# Mutating a nanobody against a CAP domain-containing protein

Target, a CAP domain-containing protein: MNEERADHGEGQLSFDTELRDVARDHSADMAERDYFAHDDPEGNDFSDRYADAGYRCSVNGYTGGENLAQTWYDRPVETDSGTVEHDTERELADGLVDQWMNSPGHRDNLLGSQWENEGIGVYVTDDGKVYATQNFC

Starting nanobody: QVQLVESGGGLVQAGGSLRLSCAASGSVISDGFAGWYRQAPGKQRELVAAIANGNIRYYADSVKGRFTLSRDNAKNTVYLQMNSLKPEDTAVYYCNVELSTNYWGQGTQVTVSS

Predicted structure:
């Protein structure tokens, strides 16, 4: 991810394990309760999840940000650039970044000059379906 | 409040083609997961094909190369083009969309005769 930000003249982000843990919990919840949305079924968004974890985010006038994605692990998937298979955590993480960069709204979040920290949390179901969340602060 | 309406099923001979449609109302599905499942009598429902954000597409091995999934965001509709149909493809096909909750269509029967 930081390589993509550098290519577009943006500063580097610090990987934040607390943001990763928040992101992983949301990904797991989406998989366990069969939904895909920023708001959980109770109406809680990323800022509510930050607060529940005791994570304080106030950066350049923002309280945080979030990207979501779905894909498959250990299974071939077709992309606009061809067929790929993500067989390691590194390959999956790289693939998710590429997926977000190919979506204008997600790309804008990923390249945001306001951010200082990020975390990516994934949940892989038994069938290889992936729910992924990226949180920013 | 999201409703999914499947269409395009029917009876077809082996080697034939059908195109299933899943039209959504009540919410936009353009960035979400949309998939087709099928269930034959006495069998568990299985995922056949799915599309996720960023145009990521998955196909079960049994249909790879024969089925093509596409999404028309302007019509809020997902399509499953089924070519080279086999009797083993006979099932009720269900559209599934994952948004704020998990939505299912009513099912459309596909019957492939030998």
């Amino acid at each position: 991810m930081n390589e993509e930000r550098a290519d577009h003249g943006e500063g580097q982000l610090s990987f934040d394990t607390e943001l990763r843990d928040v992101a992983r919990d949301h990904s797991a919840d989406m998989a366990e309760r069969d939904y895909f949305a920023h708001d959980d079924p109770e109406g809680n968004d990323f800022s509510d999840r930050y607060a529940d974890a005791g994570y304080r985010c106030s950066v350049n006038g923002y309280t945080g940000g979030e990207n979501l994605a779905q894909t498959w692990y250990d299974r071939p998937v077709e992309t606009d650039s061809g067929t790929v298979e993500h067989d390691t955590e590194r390959e999956l993480a790289d693939g998710l970044v590429d997926q977000w960069m190919n979506s204008p709204g997600h790309r804008d979040n990923l390249l945001g000059s306001q951010w200082e920290n990020e975390g990516i949390g994934v949940y892989v179901t038994d069938d290889g379906k992936v729910y992924a969340t990226q949180n920013f602060c | 409040q999201v409703q999914l309406v499947e269409s395009g099923g029917g009876l077809v001979q082996a080697g034939g083609s059908l195109r299933l449609s899943c039209a959504a109302s009540g919410s936009v599905i353009s960035d979400g997961f949309a998939g087709w499942y099928r269930q034959a009598p006495g069998k568990q429902r299985e995922l056949v094909a799915a599309i996720a954000n960023g145009n990521i597409r998955y196909y079960a091995d049994s249909v790879k190369g024969r089925f093509t999934l596409s999404r028309d965001n302007a019509k809020n509709t997902v399509y499953l083009q089924m070519n080279s149909l086999k009797p083993e493809d006979t099932a009720v096909y269900y559209c599934n969309v994952e948004l704020s909750t998990n939505y299912w269509g009513q099912g459309t029967q596909v019957t492939v005769s030998s």

The target site combines strands carrying Gln70, Trp72, Glu78 and Lys129, helical residues including Gln99 and His106, and loops bearing Asp34, Phe36, Arg75 and Asp80. Numbering runs sequentially along each chain, not by an antibody scheme. Every structure and binding verdict here comes from prediction, not measurement. Each step mutates the nanobody's running best.

## Step 1

What does Ile56 to Gln do to predicted affinity?

Result: It lowers it sharply. Ile56, in CDR2, nestles against target Thr71, Trp72, Val77, Thr79 and Gln99, whereas the variant has no reliable pose. A polar amide probably pays to shed water in this partly hydrophobic niche. Ile56 stays.

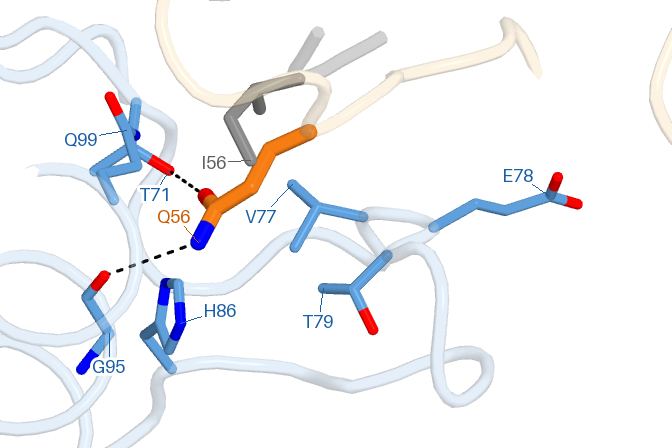
Ile56 to Gln near target Val77, Thr79 and Gln99, with the old side chain gray, the new one orange and target residues blue. Each close-up shows one of several predicted models, with close polar atoms joined by dashes; the description keeps to bonds found in a majority of the models.

## Step 2

How do Tyr59 to Trp and Ser100 to Asn affect the computed favourability of binding?

Result: It is essentially unaffected. In CDR2, Trp59 lies against target Glu78 as tyrosine does, suggesting that either ring serves. CDR3 position 100 only grazes target Tyr35, Phe36 and Ala37 with either side chain. Neither mutation is kept.

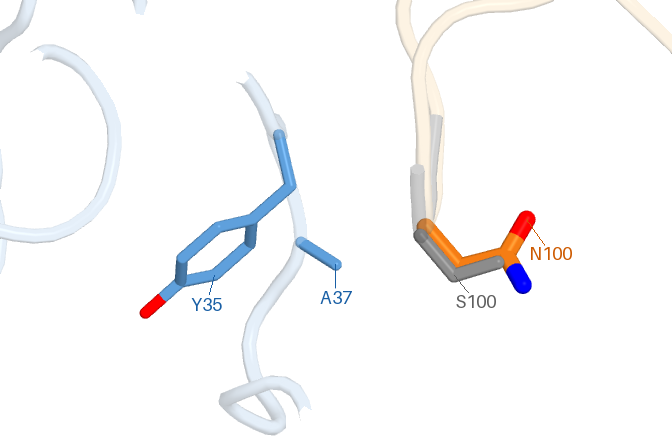
Ser100 to Asn with target Tyr35 and Ala37.

## Step 3

Is a variant with Phe33 to Glu, Tyr58 to Asp, Glu98 to Thr and Leu99 to Ile predicted to gain or lose affinity?

Result: It loses a great deal, and its pose is uncertain. Originally, CDR1's Phe33 and CDR2's Tyr58 both touch target Trp72. In CDR3, Glu98 forms a salt bridge with target Lys129 and hydrogen bonds to Gln70 and Tyr131, while Leu99 pairs backbones with target Phe36. Replacing rings with acids and removing the salt bridge could each hurt, but the blame cannot be divided. All four are dropped.

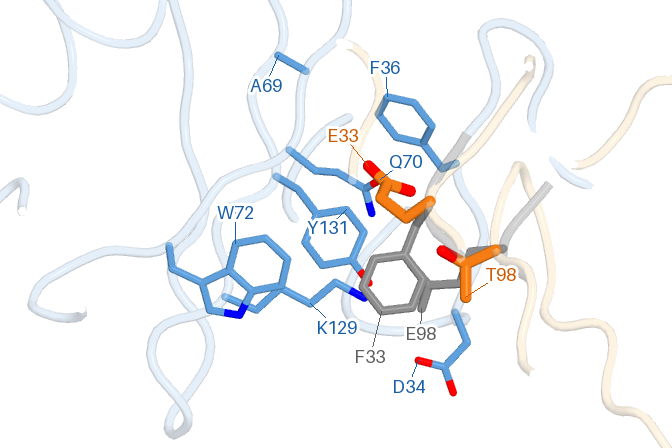
Glu98 to Thr and Phe33 to Glu, overlaid on the earlier pose, with target Gln70, Trp72 and Lys129.

## Step 4

Would the variant with Ala50 to Leu, Ile56 to Val, Arg57 to Glu and Glu98 to Leu be expected to bind less well than the running best?

Result: Yes, much weaker binding is predicted, with no dependable pose. Glu57 puts an acid where arginine pairs with target Asp80, and Leu98 cannot pair with target Lys129. Leu50 adds bulk beside target Trp72, while Val56 shortens a well-packed side chain. Any might contribute, and none is kept.

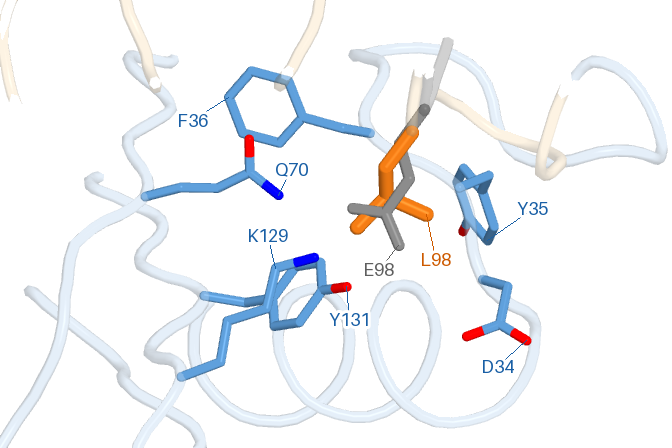
Glu98 to Leu, overlaid on the earlier pose, with target Gln70, Lys129 and Tyr131.

## Step 5

What do Asn53 to Ser and Tyr58 to Pro do to the binder's modelled affinity?

Result: They lower it greatly, and no convincing complex emerges. Asn53, in CDR2, hydrogen-bonds to target Gln99 and the backbone of Leu68 and Gln70, which serine may be too short to reach. Proline removes the ring resting on target Trp72 and Arg75 and could distort the binder's strand. Both are discarded.

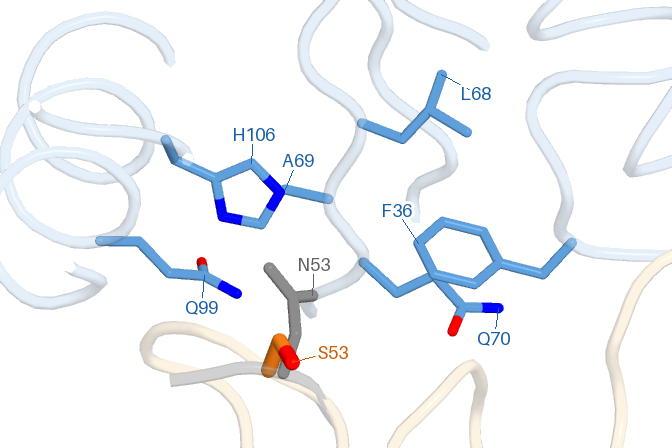
Asn53 to Ser, overlaid on the earlier pose, with target Leu68, Gln70 and Gln99.

## Step 6

Is Ile56 to Glu predicted to be favourable or unfavourable for binding?

Result: Strongly unfavourable, with no trustworthy pose. A carboxylate replaces the hydrocarbon lying against target Trp72 and Val77. Since uncharged glutamine also fares badly, the likely problem is polarity or shape, beyond charge alone. Ile56 stays.

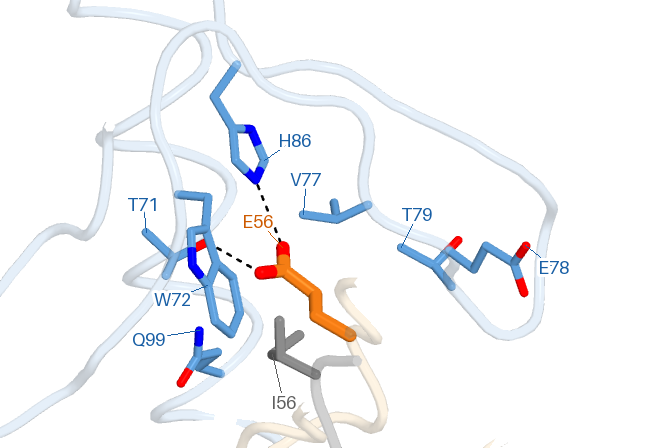
Ile56 to Glu with target Trp72, Val77 and Thr79.

## Step 7

What do Asn55 to Asp and Tyr58 to Pro do to expected affinity?

Result: They lower it steeply, leaving the pose unresolved. Asn55, in CDR2, hydrogen-bonds to target Asp80, which an aspartate would probably repel. However, Pro58 also appears in step 5 and could explain both losses. Neither mutation is kept.

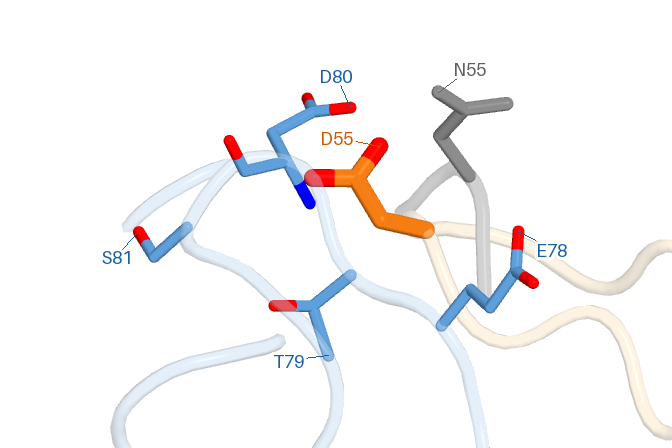
Asn55 to Asp, overlaid on the earlier pose, with target Thr79 and Asp80.

## Step 8

How do Phe33 to Thr and Gly54 to Ala affect the computed favourability of binding?

Result: It goes up. Phe33 leans on target Gln70, Trp72 and Lys129, whereas Thr33 hydrogen-bonds to Gln70. In CDR2, Gly54 scarcely reaches target Gln99, but alanine's methyl group meets both Gln99 and Asn102 of the target.

Elsewhere, binder Asn102 gains hydrogen bonding to target Asp34, Glu98 meets target Phe36, and Asn53 loses its bond to the target's Gln70 backbone. Either mutation could drive the gain, and both enter the running best.

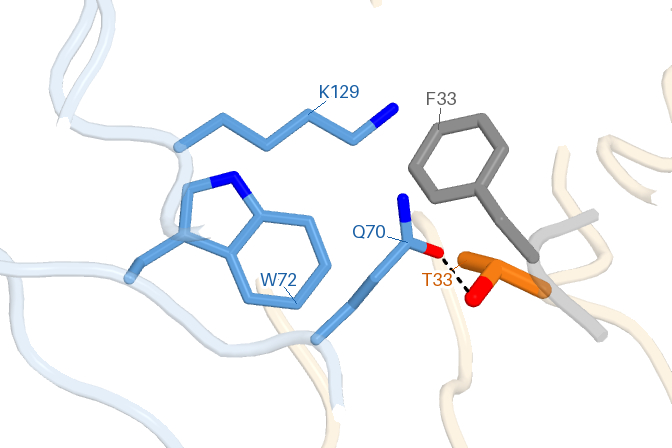
Phe33 to Thr with target Gln70, Trp72 and Lys129.

## Step 9

Is the variant with Tyr59 to Leu and Leu99 to Arg predicted to gain or lose affinity?

Result: It loses heavily. Leu59 largely gives up tyrosine's contact with target Glu78. Arg99 preserves the backbone bond to target Phe36, and binder Ala52 gains contact with target Trp72. Losing the ring or adding the charge may matter, though these contacts hardly explain so large a drop. Both are dropped.

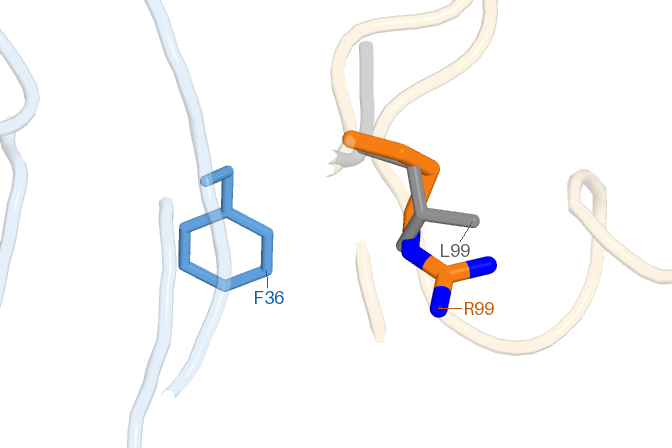
Leu99 to Arg with target Phe36.

## Step 10

Would the variant with Ala34 to Val, Asn53 to Ile, Tyr58 to Leu and Leu99 to Ala be expected to bind less well than the running best?

Result: No, better binding is predicted. Ile53 gives up asparagine's side-chain hydrogen bond to target Gln99 but keeps the backbone one, and packs against target Ala69, Gln99 and His106. This patch seems to welcome a hydrophobic group.

Leu58 still touches target Trp72 and Arg75, Ala99 keeps the backbone bond to target Phe36, and CDR1 position 34 makes no lasting contact either way. Binder Ala52 shifts from target Gln70 to Trp72. No single mutation can be credited, and all four carry forward.

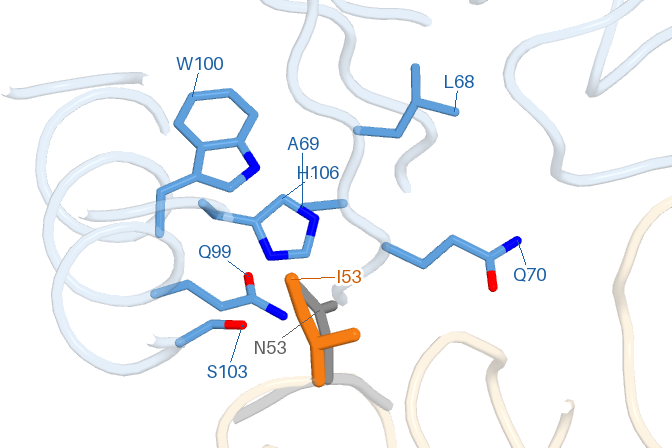
Asn53 to Ile with target Ala69, Gln99 and His106.

## Step 11

What do Arg57 to Lys and Leu58 to Ile do to the binder's modelled affinity?

Result: They lower it. Lys57 retains backbone pairing with target Glu78 but loses arginine's packing there, its hydrogen bond to the Thr79 backbone and its salt bridge with Asp80. Binder Asn55 also lets go of Asp80. Ile58 keeps leucine's partners, so losing arginine's broad guanidinium group is the likelier cause. Neither is kept.

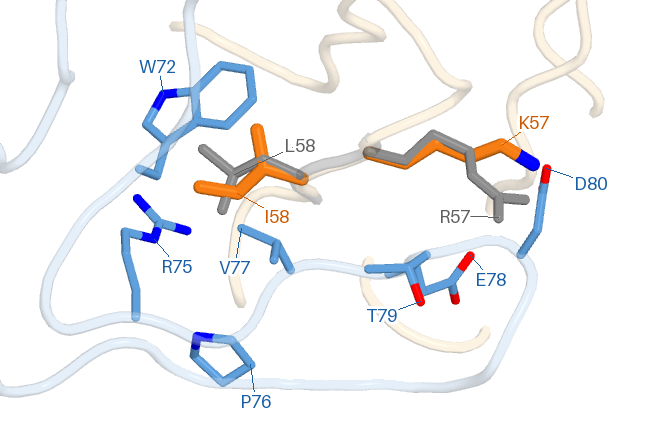
Arg57 to Lys and Leu58 to Ile with target Trp72, Arg75, Glu78 and Asp80.

## Step 12

Is Ala50 to Phe predicted to be favourable or unfavourable for binding?

Result: Very unfavourable. Phe50, in CDR2, still touches target Trp72, and binder Leu47 joins it, while Thr33 gains packing on target Gln70. But binder Ala52 and Ile56 both lose Trp72, suggesting that the large ring wedges it away from them. Ala50 stays.

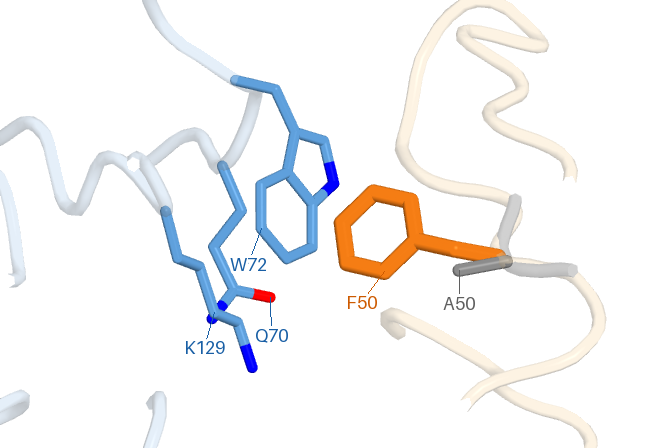
Ala50 to Phe with target Gln70, Trp72 and Lys129.

## Step 13

What does Ser100 to Asp do to predicted affinity?

Result: It leaves it about unchanged. Like serine, aspartate merely brushes target Tyr35, Phe36 and Ala37, so its charge probably stays in water. Ser100 is retained.

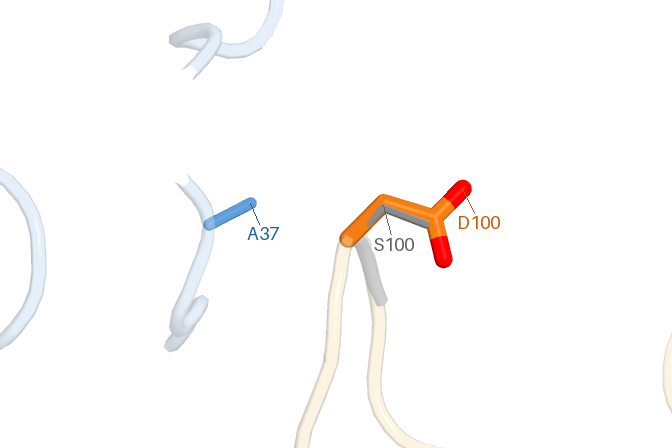
Ser100 to Asp with target Ala37.

## Step 14

How does Ser100 to Asn affect the computed favourability of binding?

Result: It barely moves. Asparagine skims the same target loop as serine. With steps 2 and 13, this suggests a peripheral position indifferent among small polar residues. The running best stands.

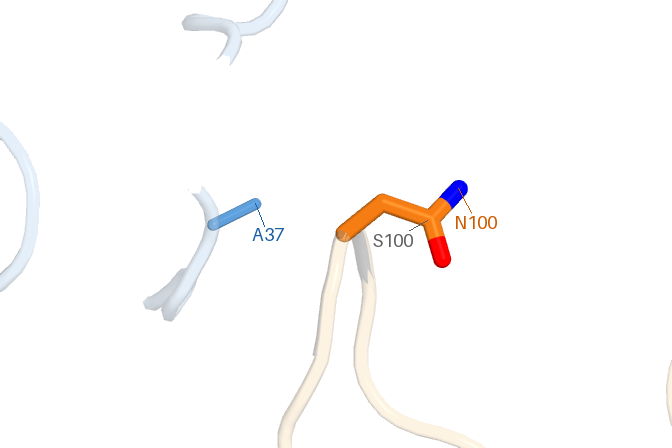
Ser100 to Asn with target Ala37.

## Step 15

Is the variant with Ile53 to Leu and Tyr59 to Pro predicted to gain or lose affinity?

Result: It loses substantially, and cannot be placed with confidence. Leucine branches differently and may fit target Ala69, Gln99 and His106 less well. Proline removes the ring on target Glu78 and may disturb the nearby backbone pairing. The effects cannot be separated, and both mutations are dropped.

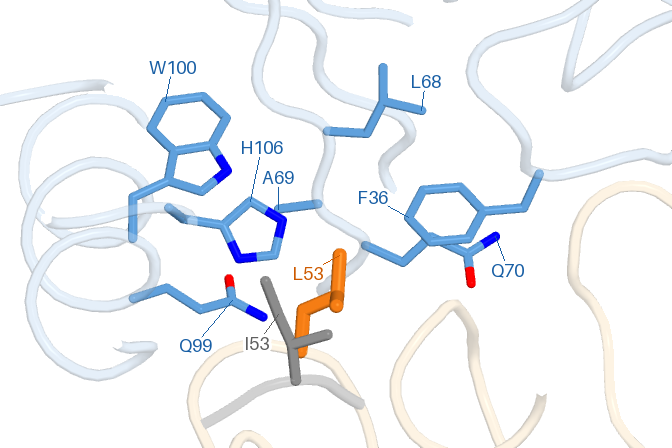
Ile53 to Leu, overlaid on the earlier pose, with target Ala69, Gln99 and His106.

## Step 16

Would the Gly32 to Ser variant be expected to bind less well than the running best?

Result: No, it is predicted to bind better. Neither residue at this CDR1 position holds a contact with the target, and Glu98 even loses its hydrogen bond to target Tyr131. The contacts do not explain the gain, though replacing flexible glycine might steady the loop. Ser32 joins the running best.

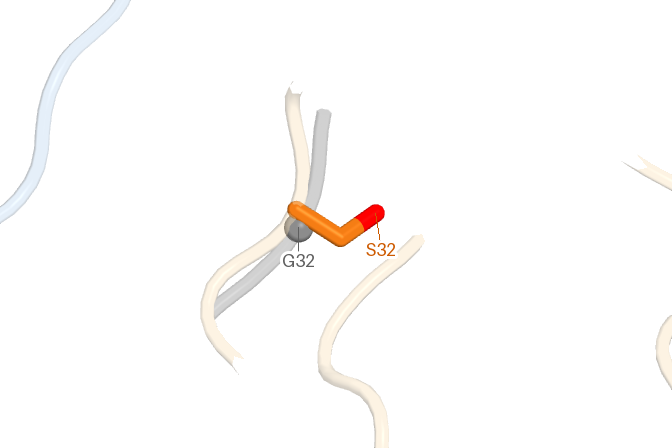
Gly32 to Ser, with no target residue near enough to draw.

## Step 17

What do Val28 to Ser and Ala50 to Asn do to the binder's modelled affinity?

Result: Nothing meaningful. CDR1 position 28 has no stable target contact before or after. Asn50 rests on target Trp72 as alanine does, suggesting room for a modest side chain, if not for phenylalanine. Neither mutation is kept.

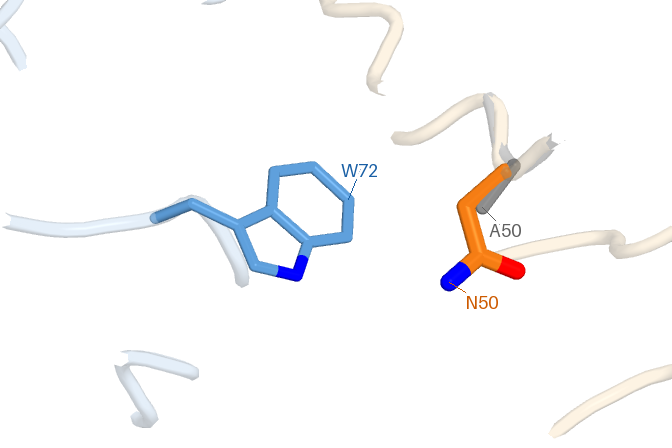
Ala50 to Asn with target Trp72.

## What this target wants

The best design overall comes from step 16 and is predicted to bind far better than the start, with a confidently modelled interface. It carries Ser32, Thr33, Val34, Ile53, Ala54, Leu58 and Ala99.

Final sequence: QVQLVESGGGLVQAGGSLRLSCAASGSVISDSTVGWYRQAPGKQRELVAAIAIANIRLYADSVKGRFTLSRDNAKNTVYLQMNSLKPEDTAVYYCNVEASTNYWGQGTQVTVSS

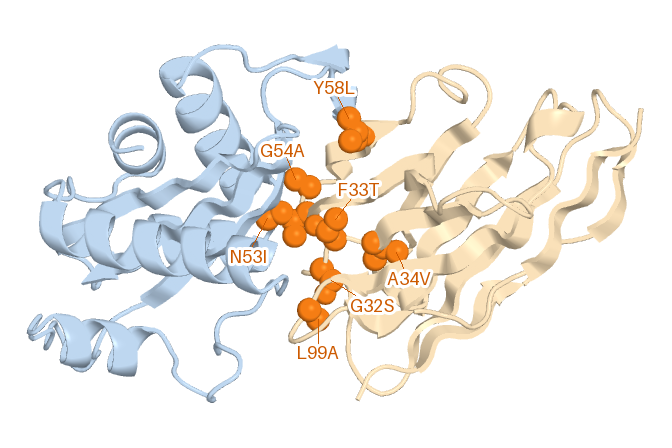
The final complex, with the target pale blue, the binder pale orange and side chains that differ from the start as orange spheres.

The predictions favour an interface carried mainly by CDR2. Around target Trp72, they favour hydrophobic Ile56, a compact residue at 50, and Ala52 and Leu58 alongside. Ile53 and Ala54 offer nonpolar surface to the target's Gln99 region, and Thr33 offers a hydroxyl to target Gln70, although these arrive in combined mutations.

Along the target's acidic Glu78 to Asp80 stretch, the models favour Arg57, the hydrogen-bonding Asn55 and an aromatic ring at 59. In CDR3, Glu98 pairs with target Lys129, the backbone of 99 with target Phe36, and binder Asn102 with target Asp34. Position 100 tolerates small polar residues, and serine is preferred to glycine at 32.

The clearest things to avoid, by prediction, are glutamine or glutamate at 56 and a bulky ring at 50. Proline at 58 or 59, acids facing target Asp80 and removal of Glu98 also look risky, though each is tested only alongside other mutations.